Designing a nanobody against UPF0235 protein M2A_0704

The target is UPF0235 protein M2A_0704 from Tepidicaulis: MSGGPEKAGEKGAGLRSHPEGLALTLKVVPGAKASRIDGWEEDADGSPLLRLRVSAAPEKGKANGAVLKLLAKSLGLPAGRLRVLSGQTGRTKVVLIEDAQRQEGGALTARLEAAARKK

The starting nanobody, numbered sequentially along its chain: QVQLQESGGGLVQAGGSLRLSCAASGITISDRALAWYRQTPGKQRERIAIIDAVGMTSYVDSVKGRFTISRDDAKNTMYLQMNSLIPEDTAVYYCNLIYFNGRKGESFWGRGTQVTVSS

Backbone model:
């Protein structure tokens, strides 16, 4: 599993290539007192997840809008650039940042890291 | 063995309507993002509508208000309702399934269906 040209689990490696842009996996905590980006973590397989929390209720579907708003604000992008690729009802979501170039990955990662520190 | 099959294209008078279908096999469309593209000769393929995994839709300005993307996950089929057609809508229309397998992104494409709008 490990040893390929791209290592899962490293900071900055959480934004992965997609033909339509860059994708990332989120771990979402609903029902928090305030919305914030917590930072990167790894799942059991070493794959990177961006942990974030939203104040929206934990009821099915209500957190999705809040997640996209928070992520867009943290990236400095219009919300219309973000698409949920999977995870409609779960706490783990895959999100596409549309039209993000490979060279933008570093800047976008830095914005997410900065957002995690400010909160 | 993923296949996407468009249908419903054809010749229609300006002002008329068509409904395109995209039936998927070899993959379920539930919890996946889907899109319609179109291409005229000599131009690059253009994404005109997208419906993401949570049901949020987006359209390019030239079709907004006239075209509606939808999905029927039970039938494993996506649709494009096309109203108030104009000759500029003449193109080959492609359906697209946007997929991320955990390591890299993929897009699956149909073979296309011709829509011709006569004045």
């Amino acid at each position: 599993m490990s040893g390929g040209p791209e290592k899962a689990g490293e900071k900055g490696a959480g934004l992965r290539s997609h033909p339509e842009g860059l994708a990332l996996t989120l771990k979402v905590v609903p029902g928090a007192k305030a919305s914030r980006i917590d930072g990167w973590e790894e799942d059991a397989d070493g794959s990177p997840l961006l942990r974030l929390r939203v104040s929206a209720a934990p009821e099915k579907g209500k957190a999705n809008g809040a997640v996209l708003k928070l992520l867009a604000k943290s990236l400095g992008l219009p919300a219309g650039r973000l698409r949920v690729l999977s995870g409609q009802t779960g706490r783990t979501k895959v999100v596409l940042i549309e039209d993000a170039q490979r060279q933008e990955g570093g800047a976008l990662t830095a914005r997410l890291e900065a957002a995690a520190r400010k909160k | 063995q993923v296949q996407l099959q468009e249908s419903g294209g054809g010749l229609v008078q300006a002002g008329g309507s068509l409904r395109l279908s995209c039936a998927a096999s070899g993959i379920t469309i539930s919890d996946r993002a889907l899109a319609w593209y179109r291409q005229t000769p000599g131009k690059q393929r253009e994404r005109i509508a997208i419906i993401d995994a949570v049901g949020m839709t987006s359209y390019v300005d030239s079709v907004k208000g006239r075209f509606t993307i939808s999905r029927d996950d039970a039938k494993n089929t996506m649709y494009l309702q096309m109203n108030s057609l104009i000759p500029e809508d003449t193109a080959v229309y492609y359906c697209n399934l946007i997929y991320f397998n955990g390591r890299k992104g993929e897009s699956f494409w149909g073979r296309g269906t011709q829509v011709t709008v006569s004045s």

All structures and binding outcomes here are computed predictions, and none has been checked by experiment.

Variant 1. The change is I50V, in CDR2, where Ile50 rests against the target's Arg83. Here is the call: predicted binding is down from the starting design, which remains the template, the best design so far. The variant cannot be placed reliably on the target, so its contacts are unknown. Valine is one carbon shorter and may cover less of the arginine side chain.

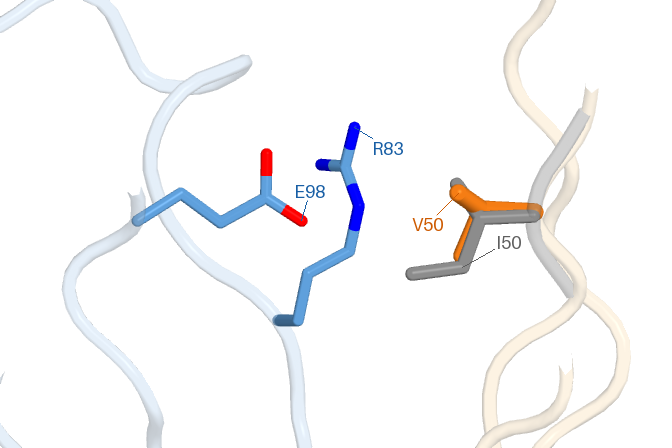
I50V overlaid on the template's pose near target Arg83 and Glu98, with the old side chain gray, the new one orange and target residues blue. Each close-up shows one of several predicted models, with close polar atoms joined by dashes; a bond that most other predictions lack is treated as absent in the text.

Variant 2. M56D replaces a CDR2 methionine that grazes Leu68 in a target helix. When it is introduced, the modelled complex is weaker, and the template stands. No dependable pose emerges. A charge beside a leucine could be costly, since it may lose water without gaining a partner.

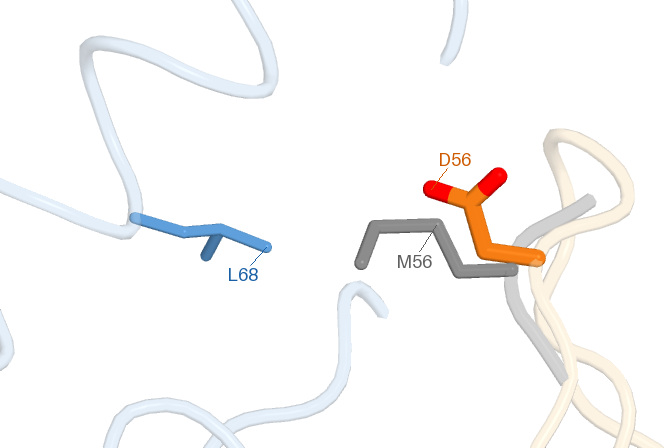
M56D overlaid on the template's pose beside target Leu68.

Variant 3. A change is made to CDR3: F100V. Phe100 lies against the target's Arg16, His18, Ala23 and Val94. The outcome for predicted binding is a decline, so valine is not kept. The binding geometry is uncertain, but valine probably gives up the ring's broad contact and offers nothing in exchange.

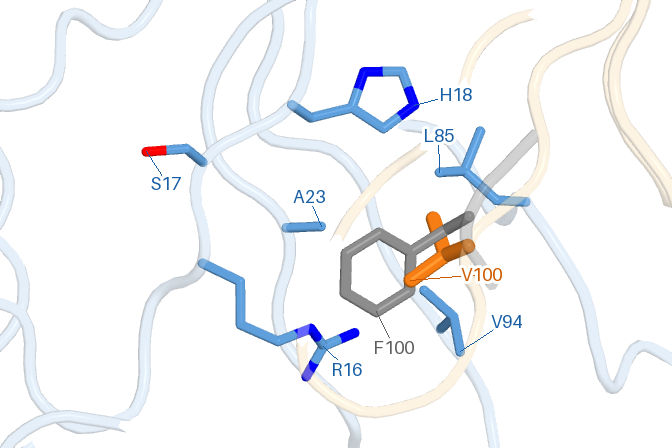
F100V among target Arg16, His18, Ala23 and Val94.

Variant 4. In D52T+S107D, CDR2's Asp52 contacts the target's Arg83 and Val84 and hydrogen-bonds to the Val84 backbone, while CDR3's Ser107 skims target His18, Pro19 and Glu20. The computed result is a large loss relative to the template, and both changes are dropped. With no trustworthy pose, the cause is open: threonine may disrupt the hydrogen bond, or the new aspartate may repel target Glu20.

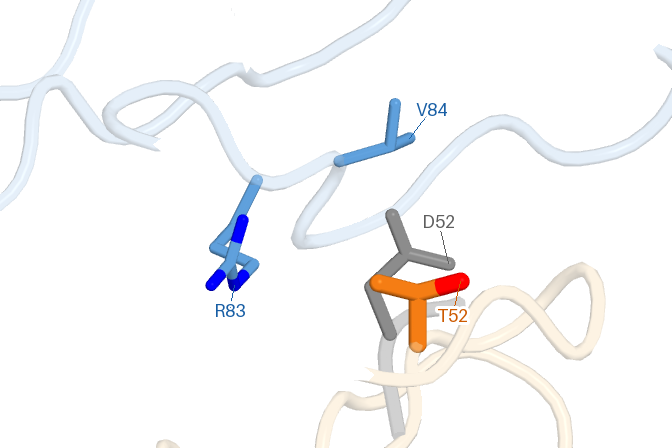
D52T superimposed on the template's pose, with target Arg83 and Val84.

Variant 5. D52I+F100I+G102Q alters Asp52, bonded to the target's Val84, along with Phe100 on the patch around target His18 and Gly102 at the fringe of target Arg16. Predicted binding suffers badly, leaving the template in place. The bound arrangement is unresolved. Isoleucine can supply neither a side-chain hydrogen bond nor a flat ring, though the blame cannot be divided among the changes.

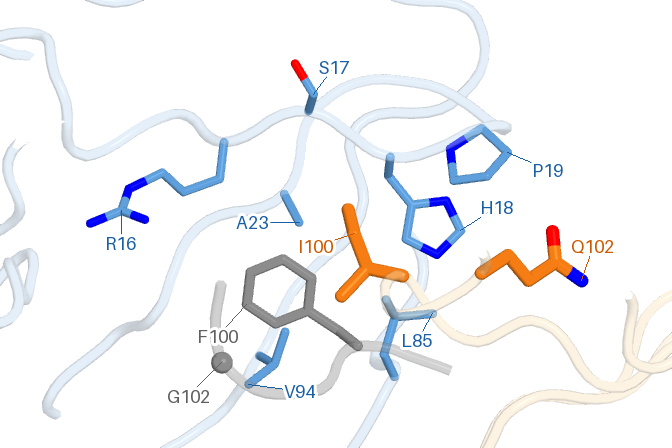
F100I and G102Q overlaid on the template's pose near target Arg16, His18, Ala23 and Val94.

Variant 6. I50L+D52P+G105M replaces two neighbours of the target's Arg83, plus CDR3's Gly105, which hydrogen-bonds backbone to backbone with target Ser17. Here the combination sharply lowers predicted binding and is discarded. No convincing placement is found. Proline restricts the backbone and may distort CDR2, but either of the other changes could also contribute.

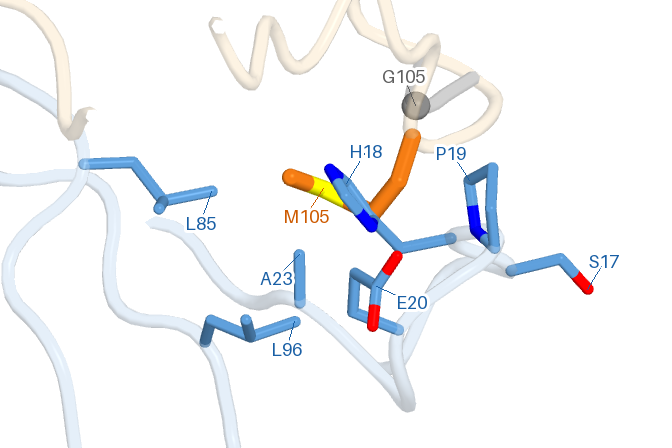
G105M set onto the template's pose near target Ser17, His18, Pro19 and Glu20.

Variant 7. D31L+V54Q+S58E spans CDR1 and CDR2. Asp31 lies on the target's Ser86 and Gly87 and hydrogen-bonds to its backbone at Gly87 and Gln88. Val54 meets target Asn64, Val84 and Gln88, and Ser58 hydrogen-bonds to target Arg83. The call: predicted binding is far down, and the template holds. New contacts cannot be read with confidence. Leucine's inability to replace the aspartate's hydrogen bonds is one plausible cause, and added polarity at position 54 is another.

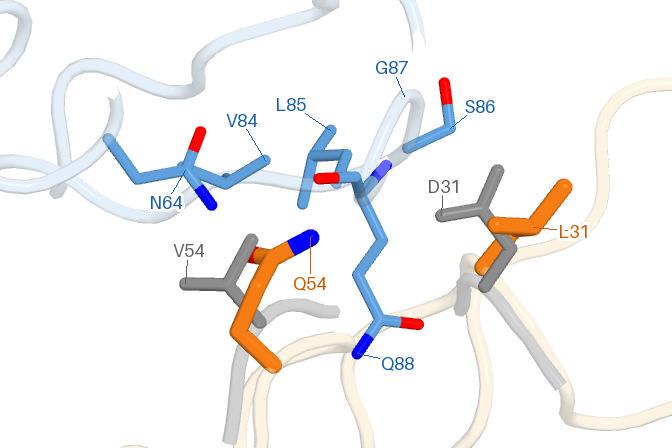
D31L and V54Q overlaid on the template's pose near target Asn64, Val84, Gly87 and Gln88.

Variant 8. F100N puts a small, neutral amide where the ring meets the target's Arg16, His18, Ala23 and Val94. With it, the modelled complex is much weaker, and the change is set aside. There is no reliable pose to inspect. Asparagine presumably sacrifices nonpolar contact without adding an interaction strong enough to compensate.

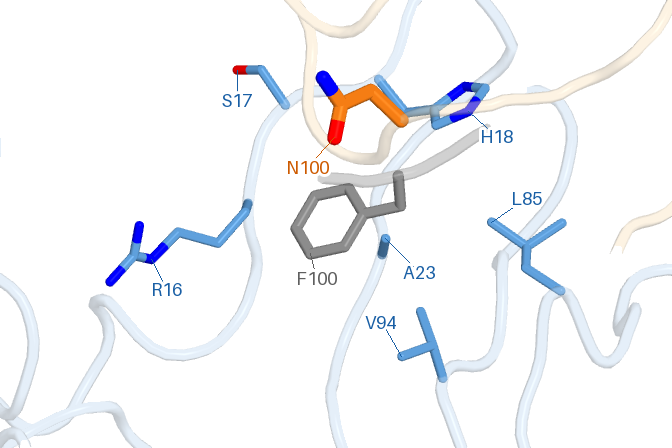
F100N superimposed on the template's pose among target Arg16, His18, Ala23 and Val94.

Variant 9. Two changes are made: A33V+K104R. CDR1's Ala33 sits against the target's Leu85, and CDR3's Lys104 brushes target Ser17. The outcome is a decline in predicted binding, and neither is retained. The variant's position on the target is uncertain. Valine may crowd a space suited to a methyl group, although the arginine's effect is not separated out.

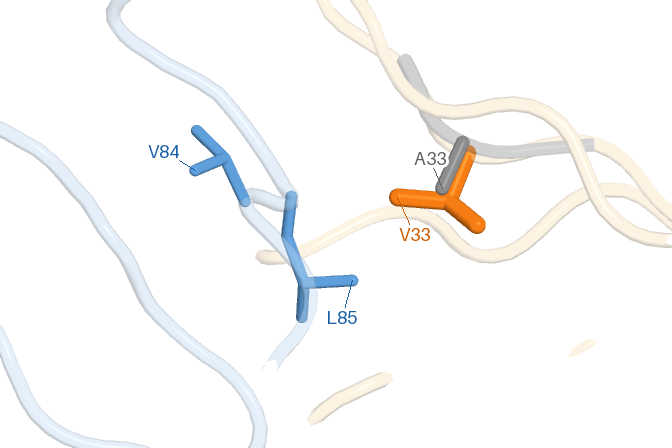
A33V overlaid on the template's pose beside target Val84 and Leu85.

Variant 10. F100D swaps the ring lying against the target's Arg16, His18, Ala23 and Val94 for a short acid. The result for predicted binding is a gain, and this variant becomes the template. Asp100 forms a salt bridge with target Arg16 and still touches His18 and Val94. The binder's Arg103 also no longer holds its positive charge close to Arg16. Since the similarly sized asparagine fares poorly, charge is the likely source of the benefit.

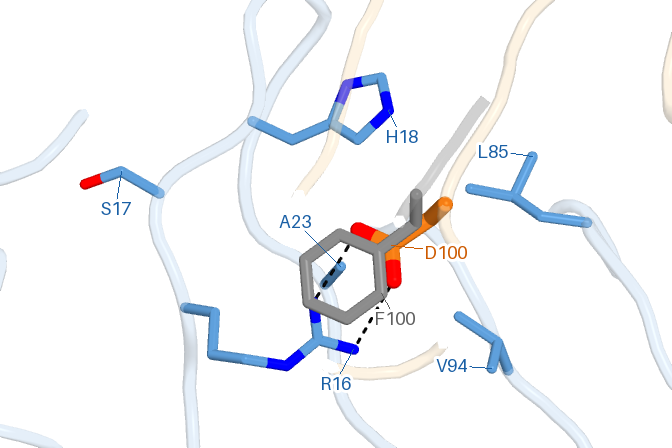
F100D with target Arg16, His18, Ala23 and Val94.

Variant 11. G105K replaces a glycine that now only skims the target's His18 and Pro19. Predicted binding suffers greatly, so the F100D template stays. No pose is secure enough to show why. Lysine may bring its positive charge too near target Arg16, or onto a partly nonpolar surface.

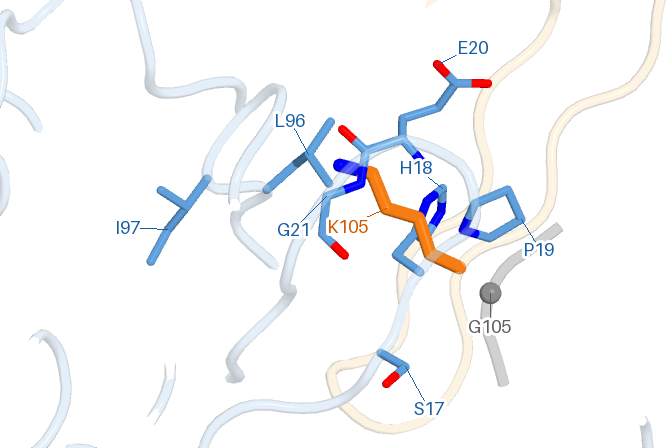
G105K set onto the template's pose near target Ser17, His18, Pro19 and Glu20.

Variant 12. In V54I+S58N+G105F, Val54 contacts the target's Asn64, Val84 and Gln88, Ser58 now just grazes target Arg83, and Gly105 lightly touches target His18 and Pro19. Here the combination raises predicted binding, and all three changes enter the template. Ile54 keeps valine's partners, Asn58 settles against Arg83, and Phe105 spreads over target Arg16, His18, Ala23, Leu85 and Val94. Elsewhere in the binder, Ile98 shifts from Leu85 to Pro19, Met56 loses contact with target Leu68, and Tyr99 loses its backbone hydrogen bond to His18. The new ring covers much of the patch Phe100 once occupied, which may outweigh those losses, but no single change can be credited.

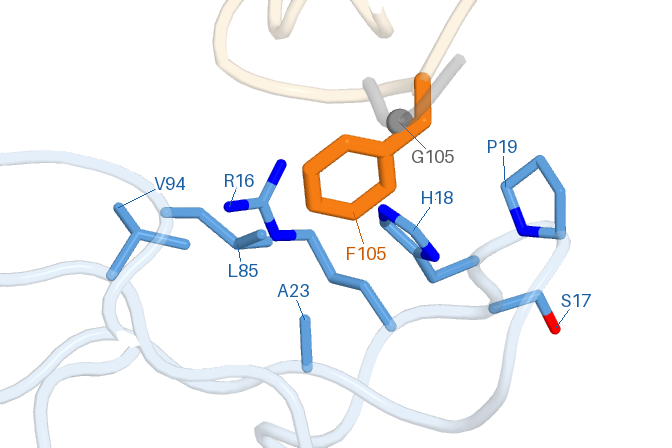
G105F among target Arg16, His18, Ala23, Leu85 and Val94.

Variant 13. S30F+G55Y puts aromatic side chains at CDR1 and CDR2 positions that have no consistent target contact. The call: predicted binding is up, and both changes join the template. Phe30 and Tyr55 only brush the target's Gln88, while the binder's Ala53 gains a backbone hydrogen bond to it. The rings may help position the loops, but their slight contacts do not by themselves explain the gain.

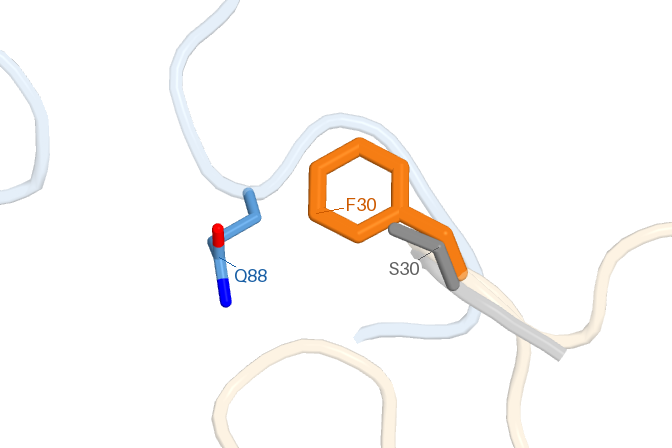
S30F beside target Gln88.

Variant 14. G102D+R103G+F105I reworks CDR3. Gly102 grazes the target's Arg16 and Ser47, Arg103 grazes Arg16, and Phe105 covers target Arg16, Ser17, His18, Ala23 and Leu85. When these changes are introduced, the modelled complex is far weaker, and the template is kept. Asp102 finds no lasting partner, Gly103 makes a backbone hydrogen bond to Arg16, and Ile105 reaches only His18. The binder's Ile98 moves from target Pro19 back to Leu85, and Asp100 picks up target Val94. The shrunken contact at position 105 is a likely cause, though it is not tested alone.

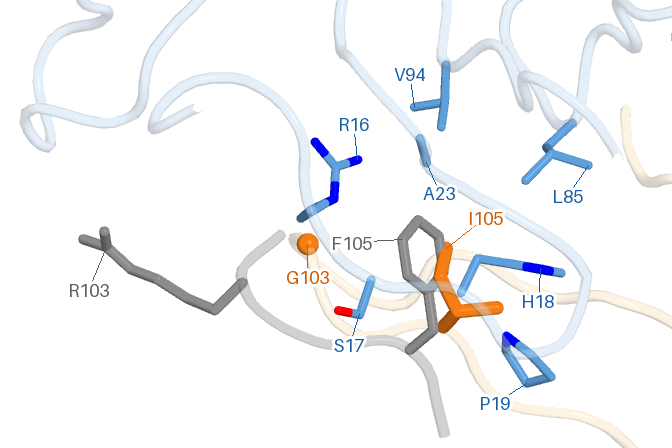
F105I and R103G with target Arg16, Ser17, His18, Ala23 and Leu85.

Variant 15. The binder receives I50R+D100E. Ile50 leans on the target's Arg83, and Asp100 pairs with target Arg16. The outcome for predicted binding is a decline, so neither change carries forward. Glu100 preserves the salt bridge, and Arg50 forms new ones with target Glu20 and Glu98, but also sits near the positive Arg83. The binder's Arg103 again approaches Arg16, and Phe105 loses target Ser17. Repulsion between like charges may cost more than the added salt bridges return.

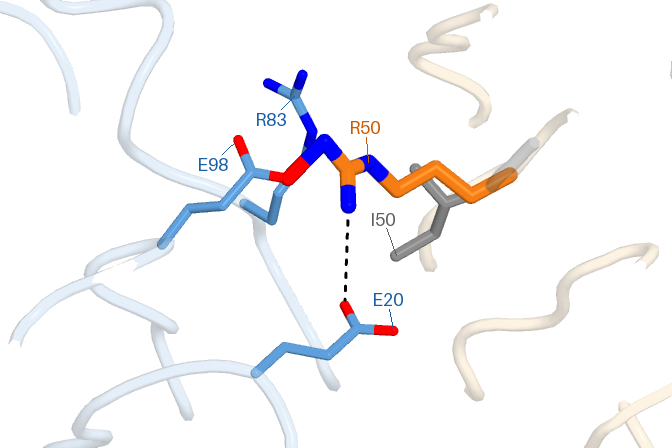
I50R with target Glu20, Arg83 and Glu98.

Variant 16. S107Q lengthens a CDR3 serine that just reaches the target's Pro19. The result for predicted binding is rough parity with the template, which stays as it is. Gln107 makes fuller contact with Pro19, but this apparently adds little, perhaps because holding a flexible side chain still has its own cost.

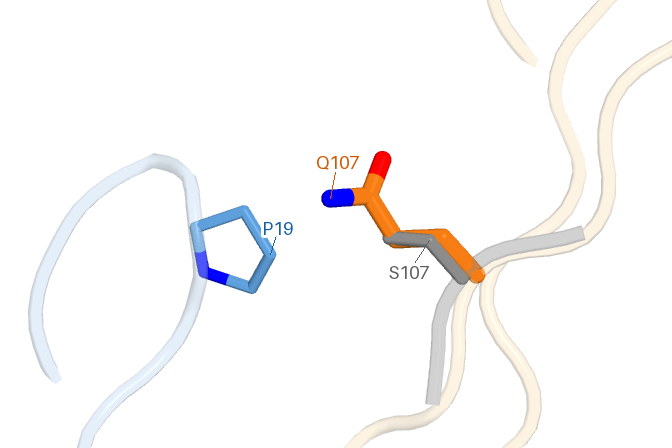
S107Q beside target Pro19.

The best design overall is variant 13, which carries S30F+V54I+G55Y+S58N+F100D+G105F. Its interface is confidently modelled, and it is predicted to bind far better than the starting nanobody.

Its sequence is: QVQLQESGGGLVQAGGSLRLSCAASGITIFDRALAWYRQTPGKQRERIAIIDAIYMTNYVDSVKGRFTISRDDAKNTMYLQMNSLIPEDTAVYYCNLIYDNGRKFESFWGRGTQVTVSS

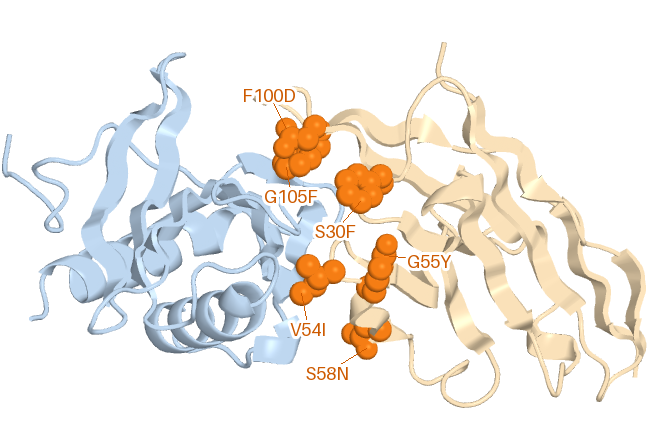
The whole final complex, with the target pale blue, the binder pale orange and side chains that differ from the start as orange spheres.

The predictions favor a binder that engages two areas of this target. Around the target's Arg16 and His18, they favor aspartate at binder position 100 for a salt bridge, the only gain traced to a single change. Beside it they favor phenylalanine at 105, reaching across to target Ala23 and Leu85, while the binder's Ile98 rests on His18 and Pro19.

Along the target's stretch from Arg83 to Gln88, the favored binder keeps Asp31, Asp52 and the Ala53 backbone for hydrogen bonds, a small Ala33 against Leu85, and Ile50 against Arg83. Its Ile54, Asn58, Phe30 and Tyr55, like Phe105, are supported only as parts of combinations. In the framework, Tyr37 hydrogen-bonds to target Glu20 and Arg47 pairs with target Glu98, though neither is varied.

The predictions disfavor valine at binder position 50, aspartate at 56, valine or asparagine at 100, and lysine at 105. Less directly, they argue against replacing Asp31 or Asp52, and against putting positive charge near the target's Arg16 or Arg83, even when it brings new salt bridges.